# Reshaping a minibinder for an anti-sigma factor antagonist

The target is an anti-sigma factor antagonist from Saccharothrix, or possibly one domain of it. The binder is a 93-residue miniprotein.

Target sequence: MSEEPTSAPITVRADTIGDVPVLRIAGELDMQTTEVVRGELLVRLDVAGGPLVLDLTEVTFLSSSGLALLVEAAQHAERRGTAFVIAAAHRAVLRPIQATNLDEELPVYPRLDHALAALGGPTGARTSSPGD

Starting design: RRRFFRNRRDFNIHALKAFLAQYRGYLREFGIDFDELDAALDDSDDDDEIDDLLELFDYAFYFDSDDDFDDDISALFGSDDFRRALRRIIRRQ

A model of the two together, with the target as the first chain:
Amino acid sequence: MSEEPTSAPITVRADTIGDVPVLRIAGELDMQTTEVVRGELLVRLDVAGGPLVLDLTEVTFLSSSGLALLVEAAQHAERRGTAFVIAAAHRAVLRPIQATNLDEELPVYPRLDHALAALGGPTGARTSSPGD
Amino acid sequence: RRRFFRNRRDFNIHALKAFLAQYRGYLREFGIDFDELDAALDDSDDDDEIDDLLELFDYAFYFDSDDDFDDDISALFGSDDFRRALRRIIRRQ
Repeated sequence: MSEEPTSAPITVRADTIGDVPVLRIAGELDMQTTEVVRGELLVRLDVAGGPLVLDLTEVTFLSSSGLALLVEAAQHAERRGTAFVIAAAHRAVLRPIQATNLDEELPVYPRLDHALAALGGPTGARTSSPGD
Repeated sequence: RRRFFRNRRDFNIHALKAFLAQYRGYLREFGIDFDELDAALDDSDDDDEIDDLLELFDYAFYFDSDDDFDDDISALFGSDDFRRALRRIIRRQ
């Protein structure tokens, strides 16, 4: 029974696309897995002098704990002057954001390429107003 | 300006209120006044109960489908245990 390989309930991978750091998450953001992501996310927001993308496009569940993390990260980024955006597509992520009236507070884009464009687009020299 | 929460409890109460506010009609059908509940949640000091209620909503959103969303929420509010928990929060004073 315990002989089968068990991976962590969530996958966290660091990536770089066009010199933009991307933190890619896959799985379910519940109370326990959110703490794993929180450690990785906040550290990266502290060290990065430049932009960061949180890629949630492979996340299939967002608890209220996970949602609290997204708000904390956005507030942390704002305090540091760090450009921070989120890519998310699954209804199980988008609906809790909408249901708590945070869709204008969180910089969420439907695809990773949209999130990356928001950071570097000519019309968005400052990337501080995604979905406000 | 973004919304600010002093701690996790303040966020949890915000989220629970926002979820419940969307279903004022269901609450009223089951004899629960949302405005009373909203005020009582501000005064609640039982963080475990707030967390438990949020977990139920988290799972209701998780099992929701485009075709069955109202059915999942209706089943939650149809639960005697869920309604009693809400009424207990109102009557704690």

The binder's opening loop lies against target V71, Q75, E78 and E105. Its helix 1 runs from target A68 to A99 and T100, while helix 3 and the residues just beyond meet target E28, F61, S64, R91 and R95.

All structures and binding outcomes here are computed predictions, not measurements. Each candidate mutates the parent, the best design so far, and replaces it only if it fares better. Mutated positions always belong to the binder.

## 1. Position 18

Problem: A18 in helix 1 rests on target T100. Which way does A to N at position 18 move predicted binding?

Solution: Downward. The candidate has no reliable pose, so any explanation is tentative, but a larger, polar amide may fit poorly where a methyl group sat.

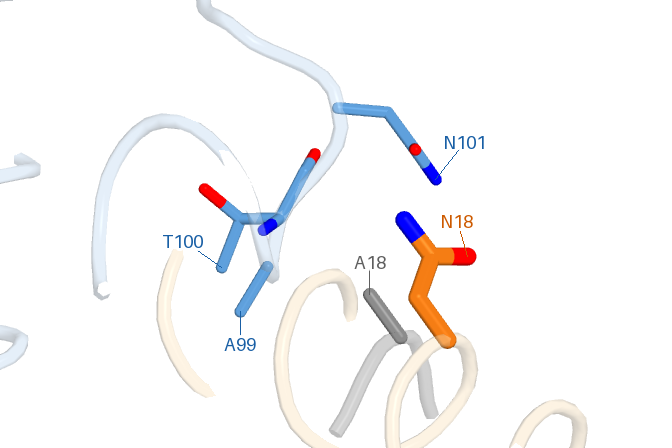
A to N at position 18, overlaid on the parent's pose near target A99, T100 and N101, with the old side chain gray, the new one orange and target residues blue. Only one of the repeated predictions is pictured each time, with dashes for its possible hydrogen bonds; the discussion ignores those that don't recur across predictions.

## 2. Position 1

Problem: R1 in the opening loop only grazes target E105. What does R to Y at position 1 do to binding?

Solution: It sharply weakens predicted binding. No dependable pose emerges, and arginine's marginal contact doesn't explain so large a drop.

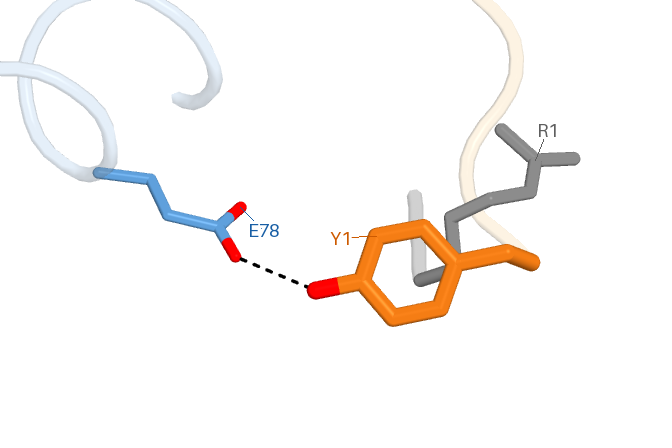
R to Y at position 1, with target E78.

## 3. Position 62

Problem: Y62 in helix 3 lies against target E28 and F61 and hydrogen-bonds to E28. Does Y to F at position 62 make the binder less effective?

Solution: Yes, far less, the prediction says, and the pose becomes uncertain. Phenylalanine lacks only the hydroxyl, which suggests that the target's carboxylate needs a polar partner.

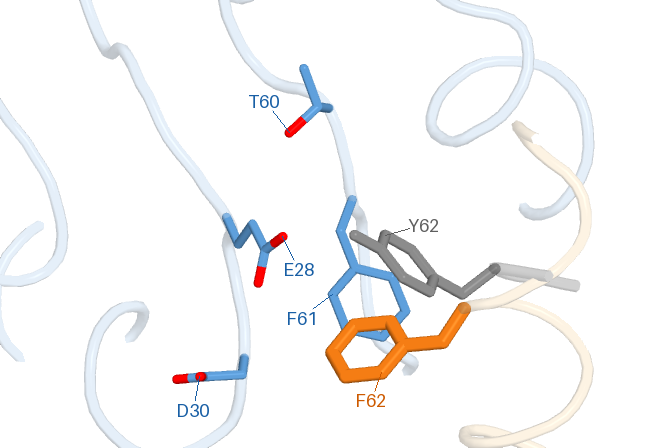
Y to F at position 62, overlaid on the parent's pose near target E28 and F61.

## 4. Positions 1, 8, 22 and 64

Problem: This candidate combines R to I at position 1, R to L at position 8, Q to T at position 22 and D to E at position 64. In the parent, R1 brushes target E105, R8 rests on target A68, Q22 hydrogen-bonds to the target's A99 backbone, and D64 pairs with target R95. Does binding weaken or strengthen?

Solution: It is predicted to weaken. The pose shifts: I1 gains packing on target A74, Q75 and E105, and T22 keeps its hydrogen bond, but L8 hardly reaches A68. E64 ends up near target E28, trading a salt bridge for likely repulsion, though no single mutation can be blamed.

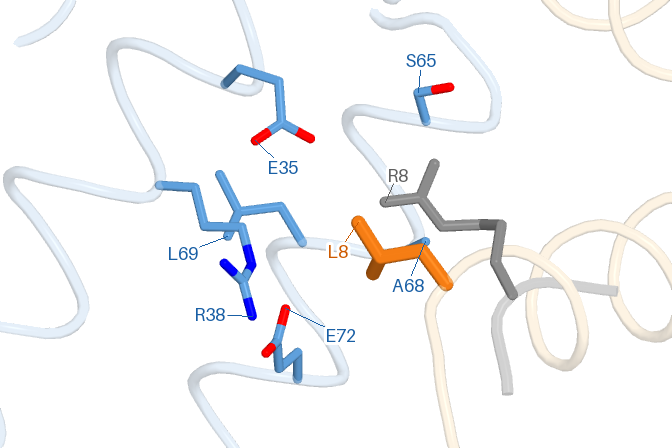
R to L at position 8, with target residues including R38, A68 and E72.

## 5. Position 2

Problem: R2 in the opening loop forms a salt bridge with target E78. Is R to K at position 2 a gain or a loss?

Solution: A large predicted loss, with no trustworthy pose. The charge is unchanged, so arginine's reach and broad hydrogen-bonding tip may be what matter.

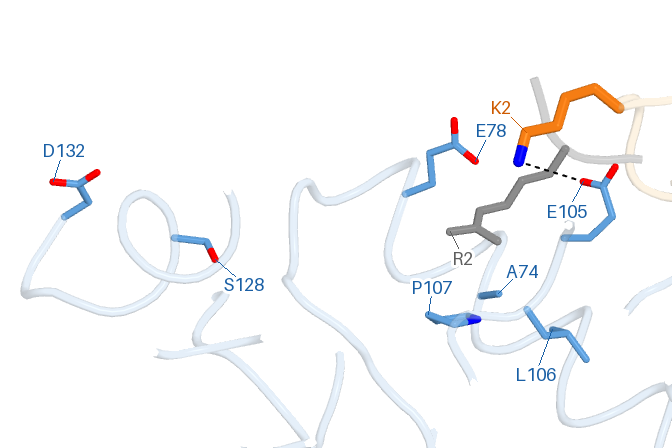
R to K at position 2, with target residues including E78 and E105.

## 6. Position 4

Problem: F4 in the opening loop leans on target Q75. Is F to S at position 4 a favourable change?

Solution: No, it is predicted to be unfavourable. Serine scarcely meets Q75, and binder H14 loses its hydrogen bond to the target's T100 backbone. A ring may help seat the loop.

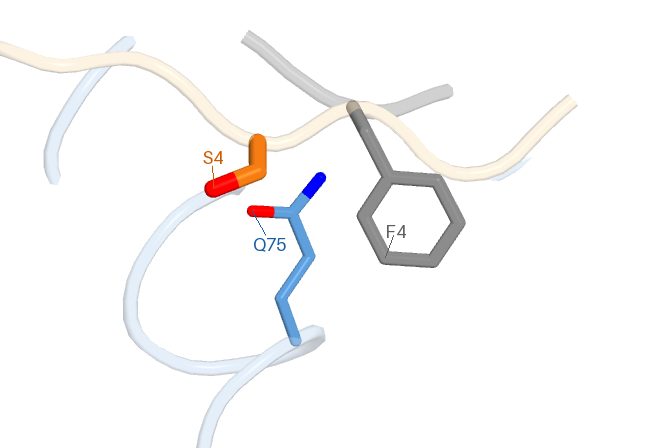
F to S at position 4, with target Q75.

## 7. Positions 3, 61, 64 and 69

Problem: The mutations are R to Q at position 3, F to P at position 61, D to N at position 64 and F to I at position 69. R3 makes backbone hydrogen bonds with target Q75 and E105, and binder F61 touches target A99. D64 and F69 meet target R95 through charge and packing, respectively. Which way does binding move?

Solution: Downward, in the prediction, and the pose is unresolved. Proline could disrupt helix 3 and asparagine gives up a charge pair, but their effects can't be separated from the rest.

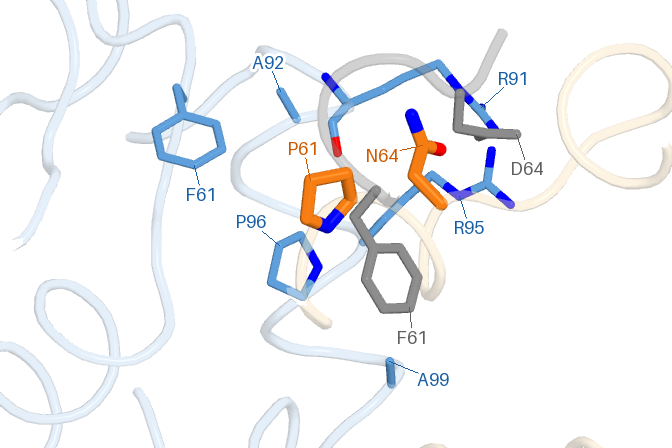
D to N at position 64 and F to P at position 61, overlaid on the parent's pose near target R95, P96 and A99.

## 8. Positions 5 and 66

Problem: In the binder's loops, F5 covers target V71 and D66 pairs with target R91. What do F to R at position 5 and D to W at position 66 do to binding?

Solution: They greatly weaken predicted binding, leaving no credible pose. One puts charge against a hydrophobic spot and the other removes a salt bridge; either could be responsible.

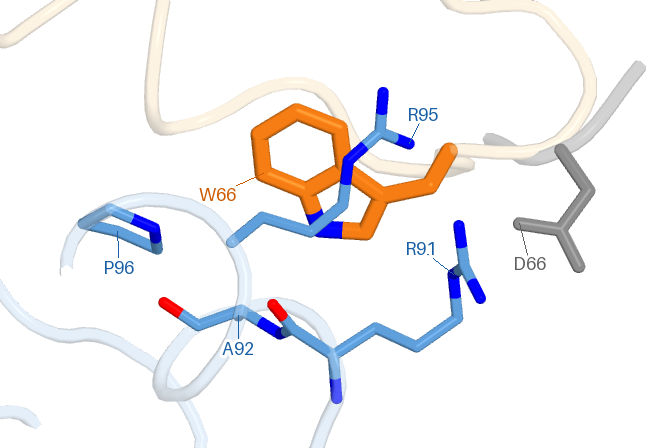
D to W at position 66, overlaid on the parent's pose near target R91 and R95.

## 9. Position 3

Problem: Besides its backbone hydrogen bonds, R3 lies along target E105. Does R to T at position 3 make the binder less effective?

Solution: Yes, much less effective, as modelled. The pose is unreliable, but short, neutral threonine may be a poor substitute for a long, positive side chain beside a glutamate.

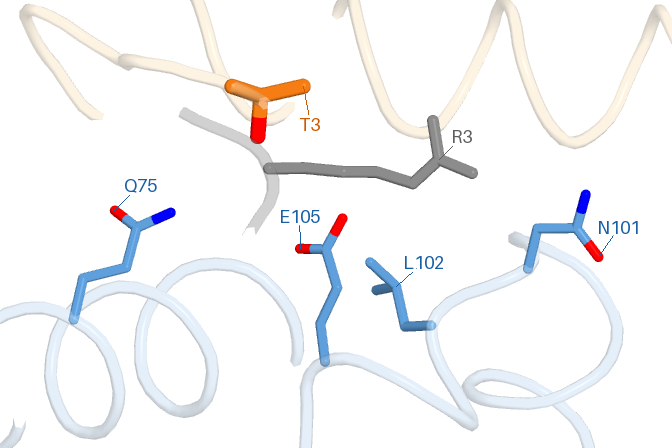
R to T at position 3, with target residues including Q75 and E105.

## 10. Position 62

Problem: Y62 hydrogen-bonds to target E28 and sits against target F61. Does Y to R at position 62 weaken or strengthen binding?

Solution: It strengthens predicted binding, and this candidate becomes the parent. R62 forms a salt bridge with E28 while still lying on F61, and binder F11 and F57 gain packing on target V71 and T100, respectively. The series fits a site that prefers a charged partner to a hydroxyl, and either to a bare ring.

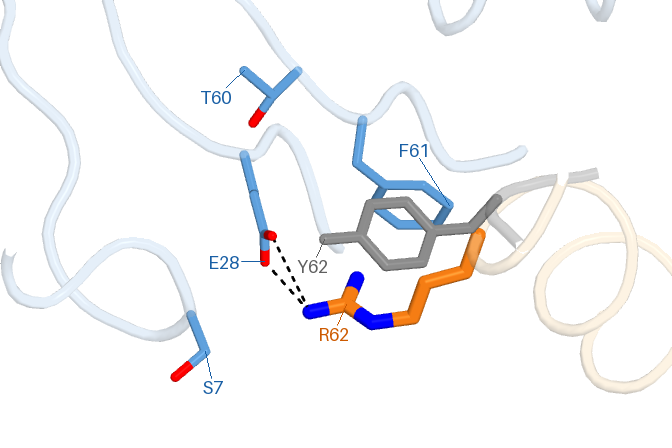
Y to R at position 62, with target residues including E28 and F61.

## 11. Positions 19 and 58

Problem: F19 shares a backbone hydrogen bond with target A99, and D58 hydrogen-bonds to both the side chain and backbone of target S64. Are F to Y at position 19 and D to Y at position 58 a gain or a loss?

Solution: A large computed loss. Y19 packs on target A99 and T100, and Y58 on target S63, S64 and P96, but those hydrogen bonds vanish. Bulk probably can't replace aspartate's polar fit, although position 19 may share the blame.

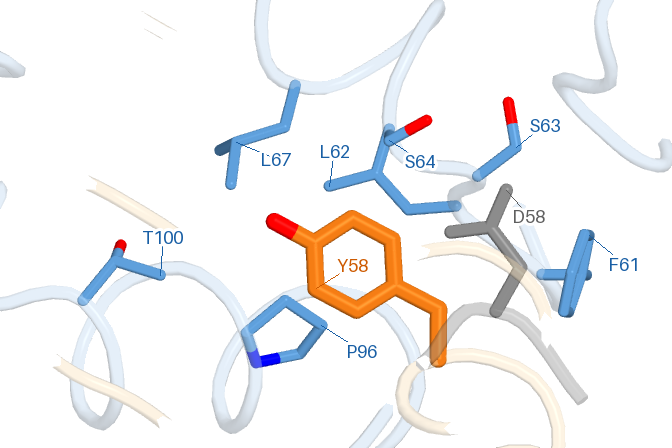
D to Y at position 58, with target residues including S63, S64 and P96.

## 12. Positions 3, 18, 22 and 62

Problem: Here we have R to L at position 3, A to V at position 18, Q to R at position 22 and R to Y at position 62. R3 and R62 form salt bridges with target E105 and E28, respectively. A18 touches target T100 and N101, and Q22 hydrogen-bonds to the target backbone at Q98 and A99. Is the combination favourable?

Solution: No, the prediction is unfavourable. In a shifted pose, V18 keeps its neighbours and R22 reaches N101, but both salt bridges are gone. Undoing the earlier gain at position 62 plausibly contributes.

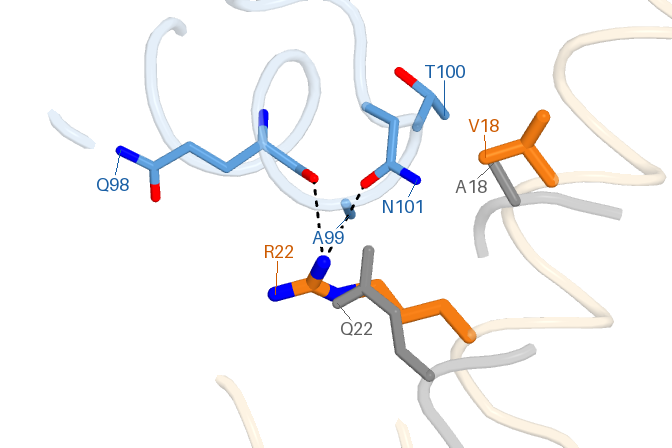
Q to R at position 22 and A to V at position 18, with target Q98, A99, T100 and N101.

## 13. Positions 4, 64, 65 and 69

Problem: This candidate has F to H at position 4, D to A at position 64, S to L at position 65 and F to Y at position 69. F4 now only skims target Q75. D64 pairs with target R91 and R95, S65 makes a backbone hydrogen bond to R91, and F69 lies on R95. Which way does binding move?

Solution: Upward, by prediction, and all four mutations carry forward. L65 adds packing on target H90, R91 and A92, while A64 packs on R95 and hydrogen-bonds to it through the backbone. H4 and Y69 keep their predecessors' contacts. Closer nonpolar packing may outweigh the lost salt bridges, though the credit belongs to the set.

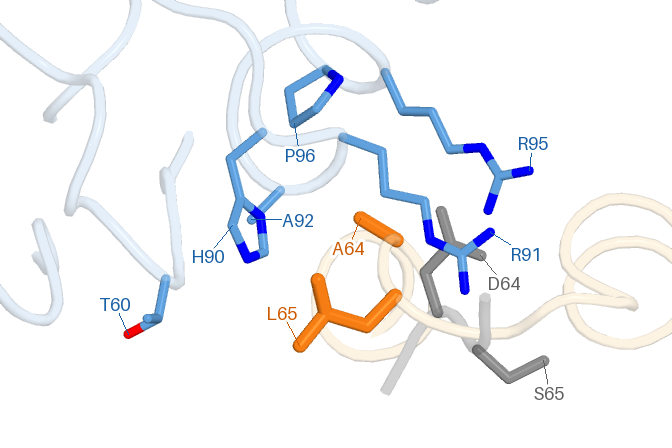
D to A at position 64 and S to L at position 65, with target residues including H90, R91, A92 and R95.

## 14. Positions 1 and 22

Problem: R1 still makes only glancing contact with target E105, and Q22 hydrogen-bonds to the target backbone at Q98 and A99. What do R to L at position 1 and Q to K at position 22 do to binding?

Solution: They strengthen predicted binding, and both join the parent. L1 settles onto target V71, A74, Q75 and E105, with a backbone hydrogen bond to E78. K22 packs on Q98 and A99 without the old hydrogen bonds, and binder R2 gains a salt bridge to E105. Leucine may suit this patch, but it isn't tested alone, and isoleucine made similar contacts in a losing combination.

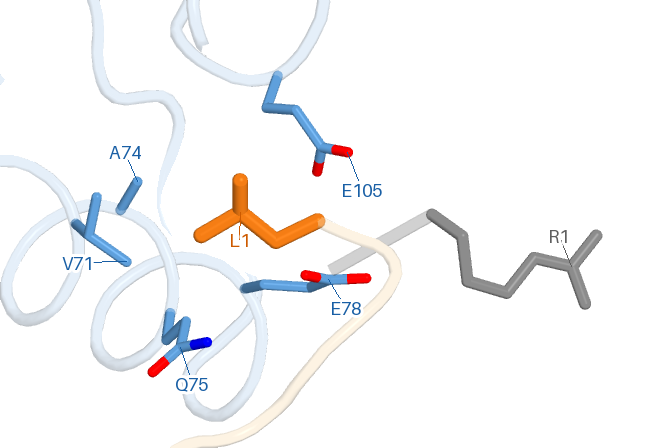
R to L at position 1, with the parent overlaid on the new pose beside target V71, A74, Q75, E78 and E105.

## 15. Position 5

Problem: F5 rests on target V71. Does F to L at position 5 make the binder less effective?

Solution: Yes, it is predicted to be far less effective. L5 finds no lasting contact, and binder L1 loses its hold on target A74, Q75 and E78. Hydrophobicity alone seems insufficient; the larger ring probably anchors the loop.

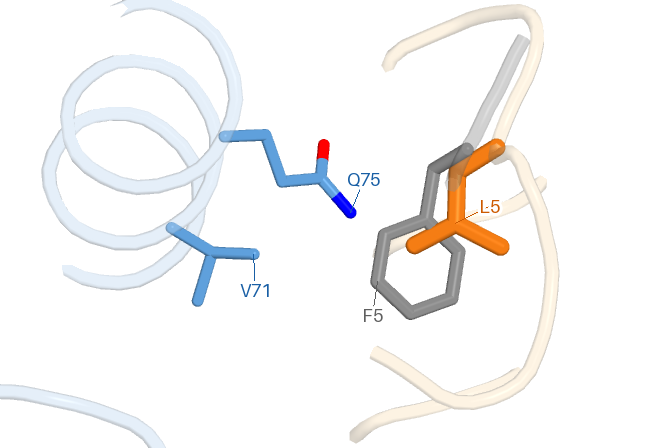
F to L at position 5, with target V71 and Q75.

## 16. Positions 11, 57, 61 and 65

Problem: The mutations are F to L at position 11, F to V at position 57, F to Y at position 61 and L to D at position 65. F11 covers target L67, A68, V71 and L102, and F57 touches target T100. Binder F61 nestles among target F61, S63, S64, L67 and P96, while L65 meets target R91 and A92. Does binding weaken or strengthen?

Solution: Predicted binding weakens greatly. L11 keeps only A68 and V71, Y61 moves to target A99, and V57 and D65 make no stable contact. Together, smaller or more polar side chains appear to strip away the central packing.

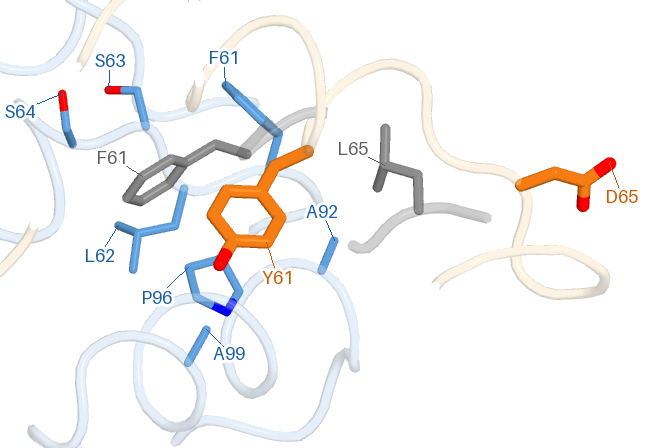
F to Y at position 61 and L to D at position 65, with target residues including F61, A92, P96 and A99.

## 17. Positions 3 and 18

Problem: R3 makes a backbone hydrogen bond to target Q75, and A18 rests on target T100. Are R to I at position 3 and A to S at position 18 a gain or a loss?

Solution: A predicted loss. I3 turns to target E105, S18 adds target N101, and binder L1 slips off target V71. Several hydrogen bonds appear elsewhere, so the contacts don't clearly explain the decline.

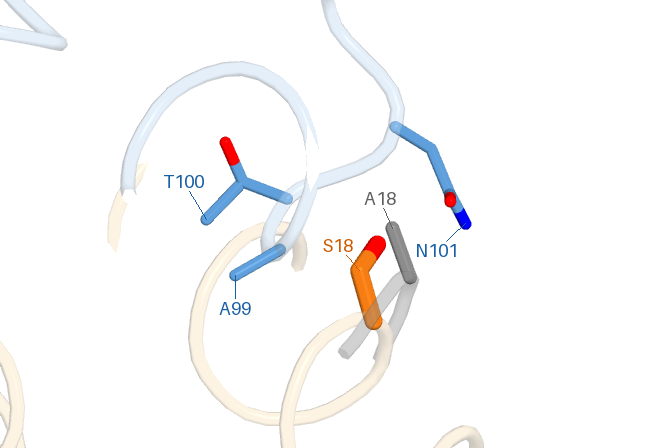
A to S at position 18, with target A99, T100 and N101.

## What this target wants

The best design is candidate 14, with a confident modelled interface and far better predicted binding than the start. It carries L1, H4, K22, R62, A64, L65 and Y69.

Final design: LRRHFRNRRDFNIHALKAFLAKYRGYLREFGIDFDELDAALDDSDDDDEIDDLLELFDYAFRFALDDDYDDDISALFGSDDFRRALRRIIRRQ

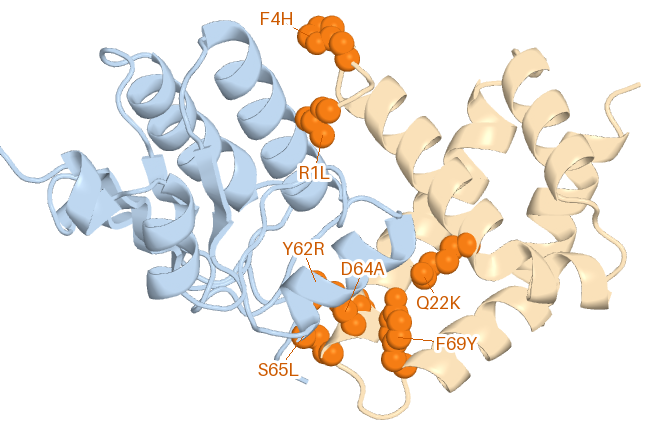
The final complex, with the target pale blue, the binder pale orange and side chains that differ from the start as orange spheres.

The predictions favour a hydrophobic centre, with binder F5, F11 and F61 covering the target surface around L67, V71 and P96. The evidence is most direct for F5. Leucines at positions 1 and 65 and a small alanine at 64 extend the packing, though each arrived with other mutations.

Around that centre, the predictions favour binder arginines at positions 2 and 3, near target E78 and E105, and binder D58 hydrogen-bonded to target S64. Arginine also does best at position 62, where it arrived with a salt bridge to target E28, although the final model shows only its packing on target F61. Alanine at position 18, against target T100, is never bettered.

The predictions argue against shrinking the central aromatics and against tyrosine at position 1, serine at 4 or phenylalanine at 62. Even conservative swaps deserve caution: lysine at position 2 and leucine at position 5 each bring a large predicted loss.